Q: An aspartate in a loop, just past a methionine and a leucine, marks this site on a Pseudomonas response regulatory domain-containing protein. The binder is a nanobody, numbered sequentially.

Target: MKPRSLDIQRQILVLEDDPRQRELLTEILTEQGLNVVAVASSDDALAHMDTRGSDTKLVIADVNVPGMLDGLAFAQLAAASWPTVPFIIISGYIDQDLAILPRRAAFLPKPWGVDDLCQLVENLLPRR

Starting binder: QVQLQESGGGLVQPGGSLRLSCAASGDTSSVYFYGWYRQAPGHQRELVAVKAKGIPPEYTESVKGRFTISRDNARKMVYLQMNSLKPEDTAVYYCNARVRDYSGGRRRIPFYWGQGTQVTVSS

In silico complex, binder last:
């Protein structure tokens, strides 16, 4: 069977520099039928949004990643250019100033569980 | 620790200009990110402009071509030049600095904020 148009159009950007966490996120999201693009730096995440932002339906970003920006700063810039894209912000050791999350964002503290992640994804991804 | 103090806000007519200043003090050598944020009543604080080491400045879409962030390292100042101001630019503007702190084997990014300066653009 050909993929359903929703599944093809449900691209998720994952920004996570830890290769084990990146692989785990990719596996969980792929099991939900999502098309995952995973990058390890904020520089690569910015490049992705510059070329594929219109295809991106959700961004999941760890705050503490290498590159010119942390993951929260990346998300804030991306949200300004792509205001309908929701974000999940993953953090373990940052001051929790939730007043600066993008408008369509949720915070996922480390350590996170699969059920919590999947519920945030369900809440933030619109049905077509 | 980093301390930030904003100044330069005020009342201006549409089409006018203002220059905001942010004086940084303390351990500023460890700062990798300076940003200007703004918050209008009833809205979340939003990123306006970014000055990070080694990259061109970045801006939120609504201010591109009108606002310019710059830094004077010798004076430990960060500026936001705001031209062609519009009523929707009315907000409290905040300076933000971020440090990567890996001391004690932990990966942390402390955020430092000023107290803000009011910009009002009235028709």
């Amino acid at each position: 069977m050909k993929p359903r148009s929703l599944d093809i159009q449900r691209q998720i950007l994952v920004l996570e520099d830890d290769p084990r966490q990146r692989e785990l996120l990719t596996e969980i999201l792929t099991e939900q039928g999502l098309n995952v693009v995973a990058v390890a730096s904020s520089d690569d995440a910015l490049a992705h949004m510059d070329t594929r932002g219109s295809d991106t339906k959700l961004v999941i970003a760890d705050v503490n990643v290498p590159g010119m920006l942390d993951g929260l700063a990346f998300a804030q810039l991306a949200a300004a250019s792509w205001p309908t894209v929701p974000f999940i912000i993953i953090s373990g050791y940052i001051d929790q100033d939730l007043a600066i999350l993008p408008r369509r964002a949720a915070f996922l503290p480390k350590p996170w569980g699969v059920d919590d992640l999947c519920q945030l994804v369900e809440n933030l991804l619109p049905r077509r | 620790q980093v301390q930030l103090q904003e100044s330069g806000g005020g009342l201006v007519q549409p089409g006018g200009s203002l220059r905001l200043s942010c004086a940084a003090s303390g351990d500023t050598s460890s700062v990798y990110f300076y940003g200007w944020y703004r918050q209008a009543p009833g809205h979340q604080r939003e990123l306006v402009a970014v000055k990070a080491k080694g990259i061109p400045p970045e801006y939120t879409e609504s201010v591109k071509g009108r606002f310019t962030i710059s830094r004077d390292n010798a004076r430990k100042m960060v500026y936001l030049q705001m031209n062609s101001l519009k009523p929707e630019d009315t907000a409290v503007y905040y300076c933000n600095a971020r440090v990567r702190d890996y001391s004690g084997g932990r990966r942390r990014i402390p955020f430092y904020w000023g107290q803000g300066t009011q910009v009002t653009v009235s028709s």

What kind of evidence is there?

A: Every structure and binding outcome here is computed, not measured.

Q: The first trial makes Y32S and R108K in the binder. Y32 in CDR1 hydrogen-bonds to the target's aspartate, D70, and R108 in CDR3 rests against target Y93. Does binding drop?

A: Yes, predicted binding drops sharply. No reliable pose emerges, and either replacement could be responsible.

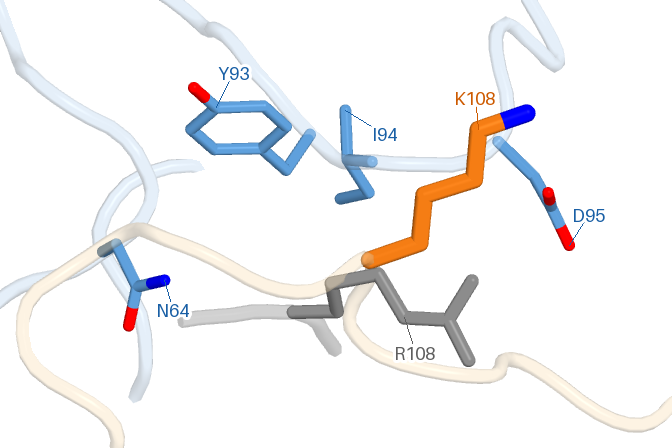
R108K overlaid on the earlier pose near target N64 and Y93, with the old side chain gray, the new one orange and target residues blue. The close-ups each come from a single predicted structure, whose polar contacts are dashed; some don't hold up in repeat predictions, and the text doesn't count them.

Q: Say what Y32M, Y59F and Y102F do together. Besides Y32's bond to D70, Y59 grazes target L77 and Y102 grazes target N64.

A: They greatly loosen the predicted interaction, leaving no dependable pose. Y32 had the firmest contact, so its loss is a suspect.

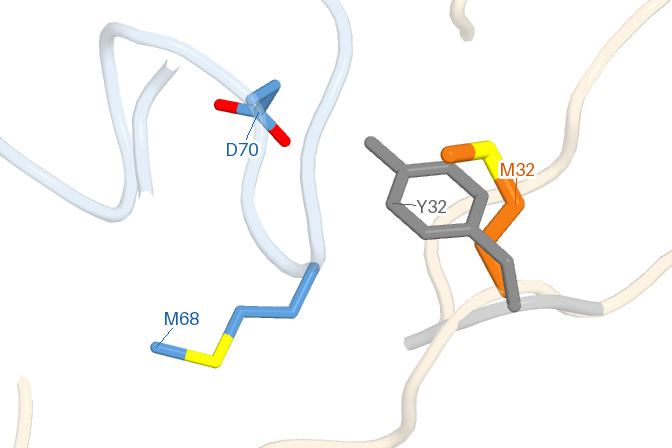
Y32M overlaid on the earlier pose beside target M68 and D70.

Q: Would Y32F alone, removing the hydroxyl that bonds to D70, compromise the hold?

A: Yes, severely, by prediction. The binder finds no convincing placement, suggesting that this starting interface leans on that bond.

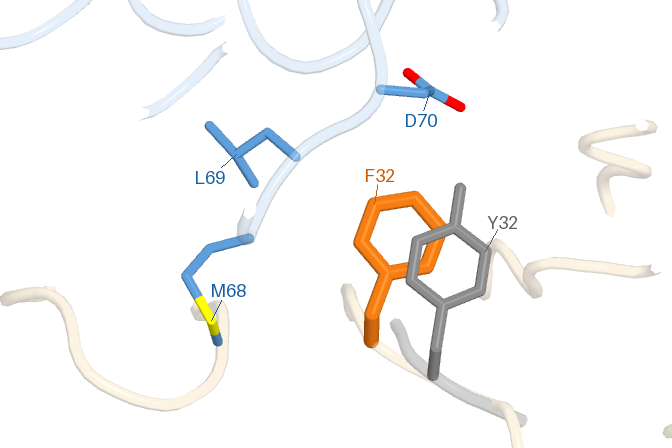
Y32F beside target M68, L69 and D70.

Q: Judge F33L, I55R and F111L together. Binder F33 contacts target L69 and A73, I55 in CDR2 contacts M68, and F111 contacts L72 and I100. Does binding drop?

A: No, predicted binding climbs, making this the best design so far. R55 keeps M68 and adds a salt bridge to target D43. L33 retains L69, L111 only brushes Q96 and I100, and binder Y32 also bonds to D70's backbone. The new charge pair plausibly helps, but no replacement is isolated.

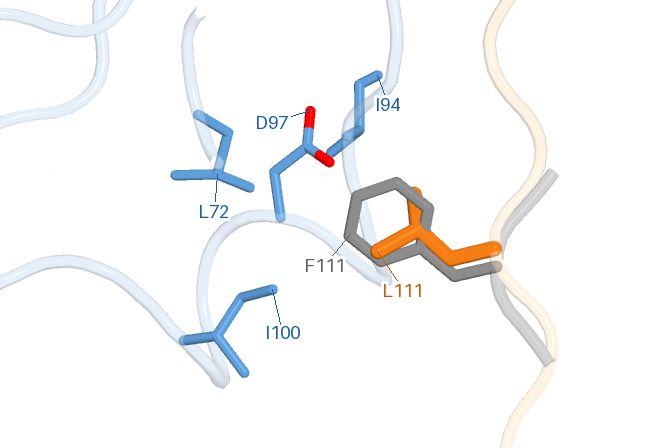
F111L near target L72, D97 and I100.

Q: Say what Y32H, R107K and R108Y do. Y32 bonds to D70, R108 lies against Y93, and binder R107 pairs with target D17 and hydrogen-bonds to N64.

A: The modelled interaction loosens drastically, with no trustworthy pose. Several polar contacts are disturbed at once, so the cause is unclear.

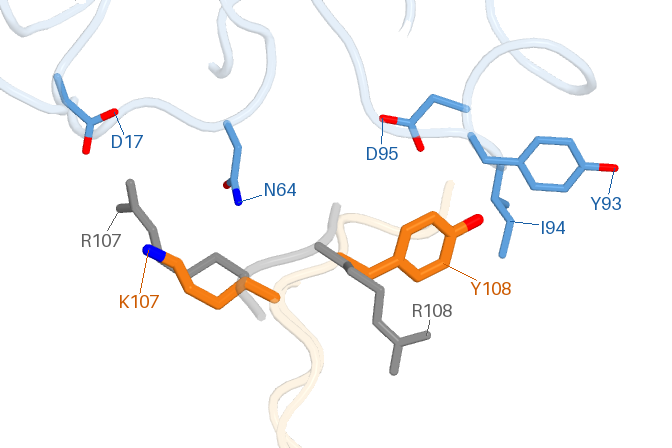
R107K and R108Y near target D17, N64 and Y93.

Q: Would E58L compromise the hold? This CDR2 glutamate lies against target M68 and L77.

A: Unlikely; the predicted hold tightens, and this becomes the best design so far. L58 keeps both neighbors and gains L69, which binder V50 stops touching. Leucine probably suits this greasy patch because it spares the cost of burying a charge.

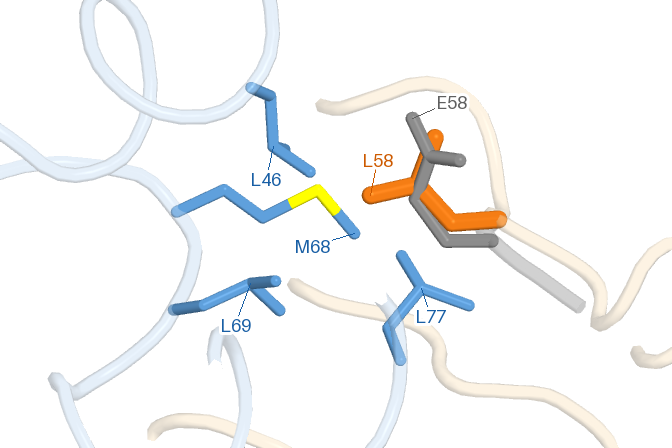
E58L among target L46, M68, L69 and L77.

Q: Judge R98F. This CDR3 arginine forms a salt bridge with D70, touches target A73 and hydrogen-bonds to Q76. Does binding drop?

A: Yes, it drops steeply in the prediction, and no credible pose remains. Phenylalanine supplies neither charge nor hydrogen bonds, likely leaving D70 and Q76 poorly partnered.

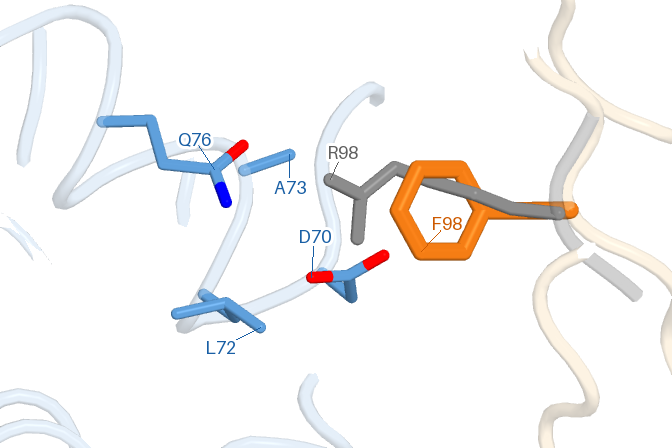
R98F overlaid on the earlier pose near target D70, A73 and Q76.

Q: Say what I109V and L111F do. Binder I109 sits against target V63, N64 and D70, while L111 now has no lasting contact.

A: They loosen the predicted interaction. F111 reaches L72 and binder Y102 meets N64, but V109 loses N64, R98 packs less against D70, and R107 loses its D17 bridge and a bond to N64. CDR3 may have shifted.

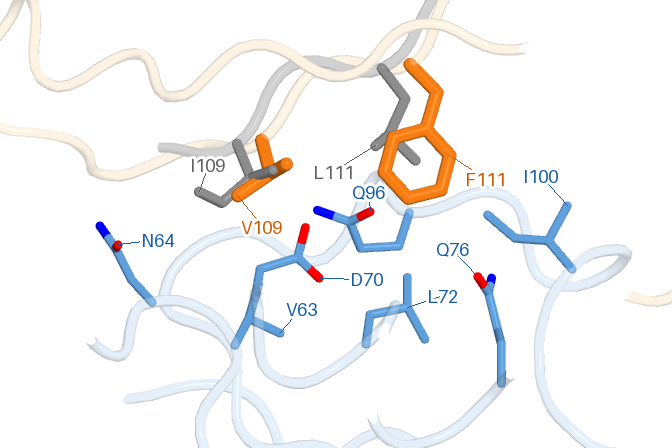
I109V and L111F near target V63, N64, D70 and L72.

Q: Would L58F, R106H and R107K compromise the hold? L58 touches M68, L69 and L77, R106 skims target G92, and R107 engages D17 and N64.

A: Yes, the computed hold weakens greatly. F58 keeps only L77, and H106 makes no stable contact. K107 retains the D17 bridge without the hydrogen bonds to N64, and binder Q44 loses its bonds to the target backbone. Preserving charge or greasiness seems insufficient without the right shape.

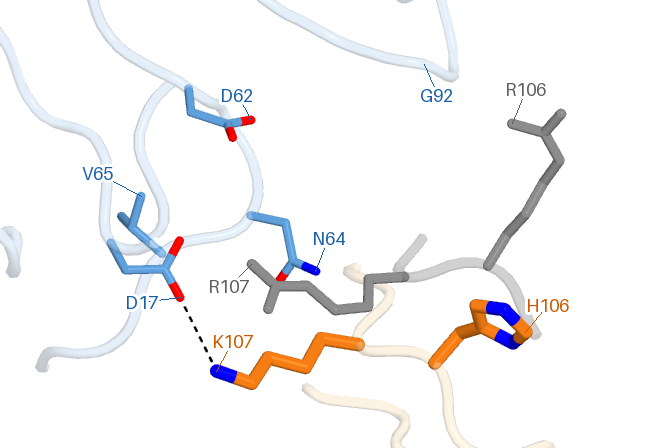
R107K and R106H near target D17, N64 and G92.

Q: Judge Y32W, R55Q and P56R. Y32 bonds to D70, R55 engages D43 and M68, and P56 grazes M68. Does binding drop?

A: Yes, predicted binding falls heavily, without a reliable pose. Glutamine cannot form the D43 salt bridge, though any of the replacements may contribute.

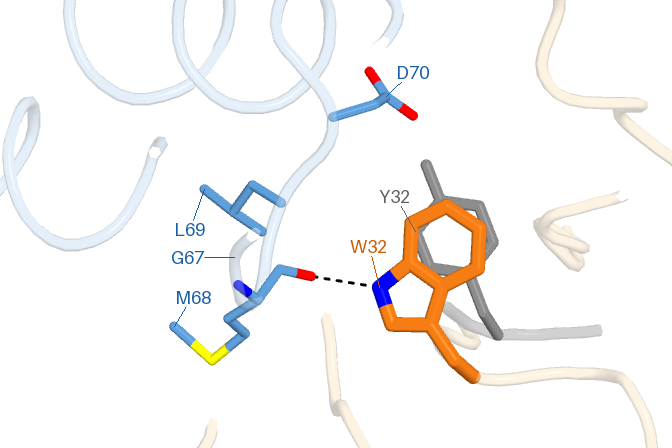
Y32W near target G67, M68, L69 and D70.

Q: Say what Y32W does alone, replacing the tyrosine that rests on and bonds to D70.

A: It loosens the predicted interaction, though less severely. W32 leaves D70 and bonds to M68's backbone, perhaps because the larger ring fits differently. R55Q or P56R therefore probably added to the previous loss.

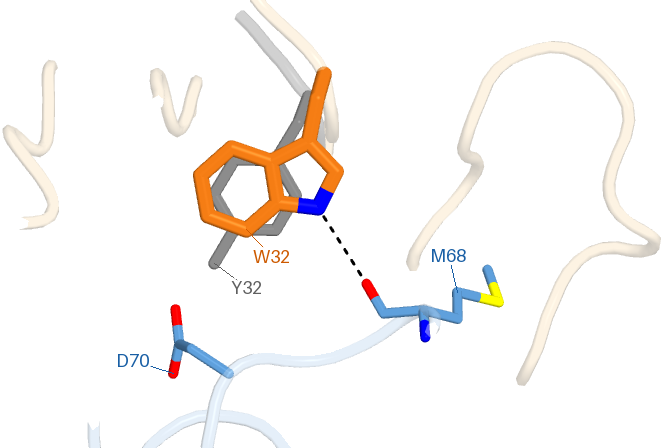
Y32W beside target M68 and D70.

Q: Would Y59K compromise the hold? This CDR2 tyrosine only brushes L77.

A: Yes, the hold is predicted to weaken. K59 still brushes L77, and binder T60 gains target A80. These contacts don't explain the decline.

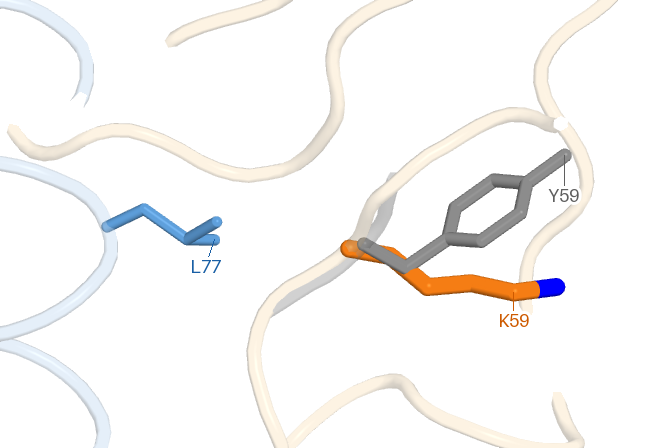
Y59K near target L77.

Q: Judge R100I. This CDR3 arginine hydrogen-bonds to the backbone of target V65 and G67. Does binding drop?

A: Yes, predicted binding plunges. Isoleucine makes no lasting contact, R107 loses D17 and a bond to N64, and I109 loses V63. The arginine's bonds probably steady the surrounding loop.

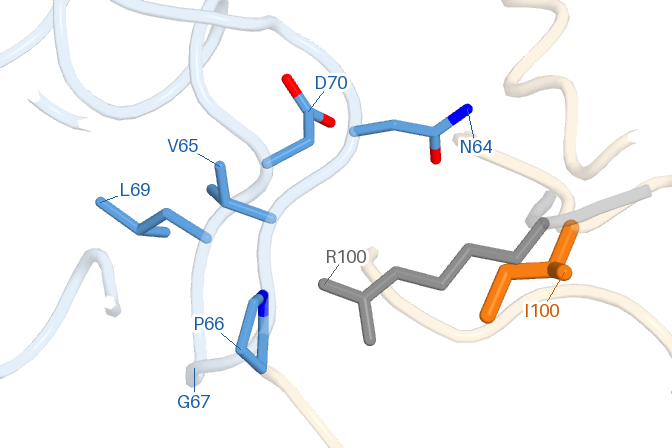
R100I near target V65, P66 and G67.

Q: Say what Y32R, R55Q and R100L do. The old residues bond to D70, D43, and the V65 and G67 backbone, respectively.

A: They loosen the modelled interaction enormously, and no dependable pose forms. Losing R100 could suffice, given the previous trial, but the effects aren't separable.

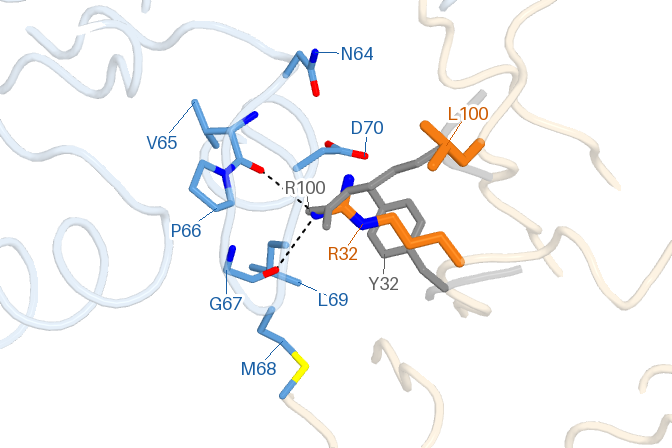
Y32R and R100L near target V65, G67 and D70.

Q: Would Y32F with P110I compromise the hold? Y32 still bonds to D70, and P110 in CDR3 has no consistent target contact.

A: Unlikely; the predicted hold tightens, giving a new best design so far. F32 rests on D70 without a hydrogen bond, L33 gains M68, and I110 makes no steady contact. Y32F fared badly in the starting design, so the hydroxyl's value seems to depend on context. Removing proline may let CDR3 adjust, or earlier replacements may compensate.

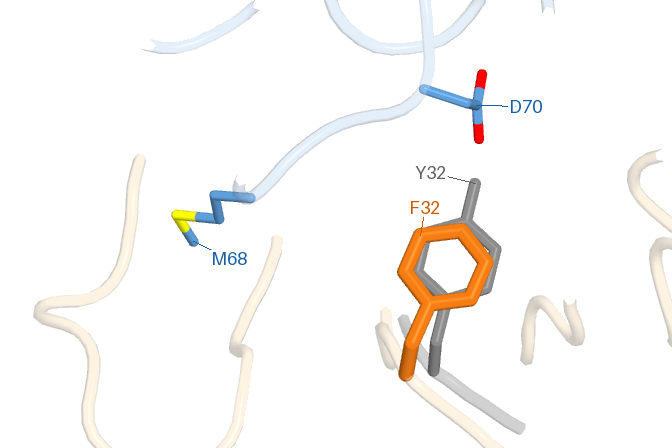
Y32F beside target M68 and D70.

Q: Judge T28I with Y102S. Neither binder residue steadily touches the target. Does binding drop?

A: No, predicted binding holds about steady. Both new residues also lack stable contacts, which probably explains it. Neither is kept.

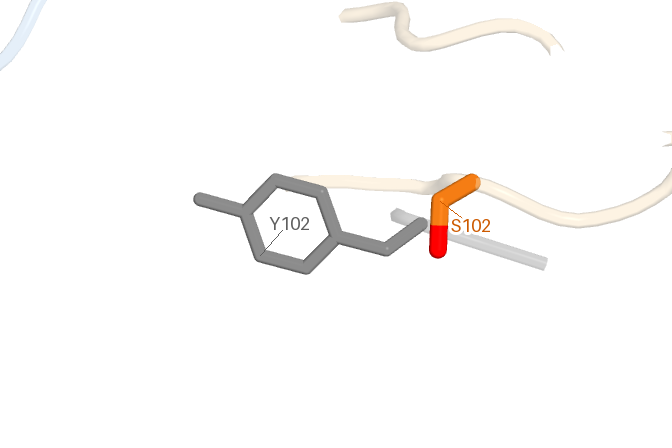
Y102S, with no target residue close enough to draw.

Q: Say what Y102S and I109V do. Y102 has no regular partner, while I109 contacts V63, N64 and D70.

A: Nothing notable; the predicted interaction holds, and neither is kept. S102 stays unengaged and V109 preserves those contacts. That casts suspicion on L111F in the earlier pairing, although the background differs.

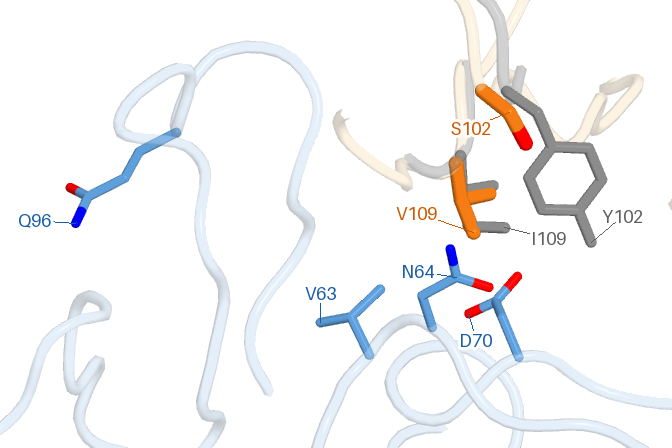
I109V and Y102S with target V63, N64, D70 and Q96.

Q: Which design comes out best?

A: The one carrying Y32F, F33L, I55R, E58L, P110I and F111L. It has a confident modelled interface and is predicted to bind far better than the start.

Final binder: QVQLQESGGGLVQPGGSLRLSCAASGDTSSVFLYGWYRQAPGHQRELVAVKAKGRPPLYTESVKGRFTISRDNARKMVYLQMNSLKPEDTAVYYCNARVRDYSGGRRRIILYWGQGTQVTVSS

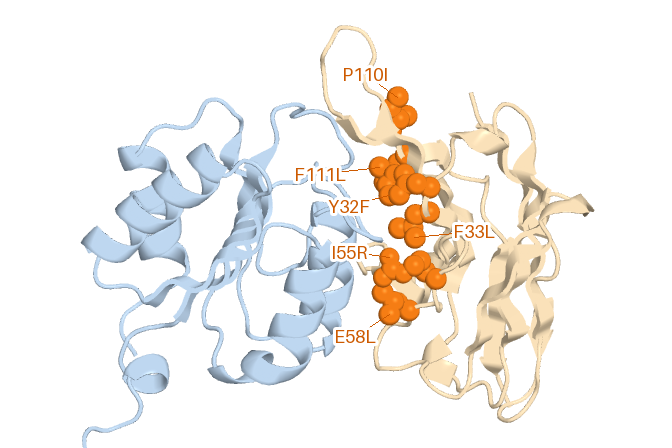
The final complex, with the target pale blue, the binder pale orange and side chains that differ from the start as orange spheres.

Q: What does this target want from a binder?

A: The predictions favor arginines facing its acids and loop backbone: binder R98 for D70 and Q76, R100 for V65 and G67, and, less directly tested, R107 for D17 and N64 and R55 for D43. They favor leucine at 58 against target M68, L69 and L77, with L33 nearby. Position 32 suits tyrosine or, in the final setting, phenylalanine, while 109 accepts isoleucine or valine there. Framework Y37, R45, L47 and W113 cover target Q76, L77 and I100, but go untested.

Avoid hydrophobic replacements at 98 and 100, glutamate at 58, tryptophan at 32 and lysine at 59, and be wary of phenylalanine at 111.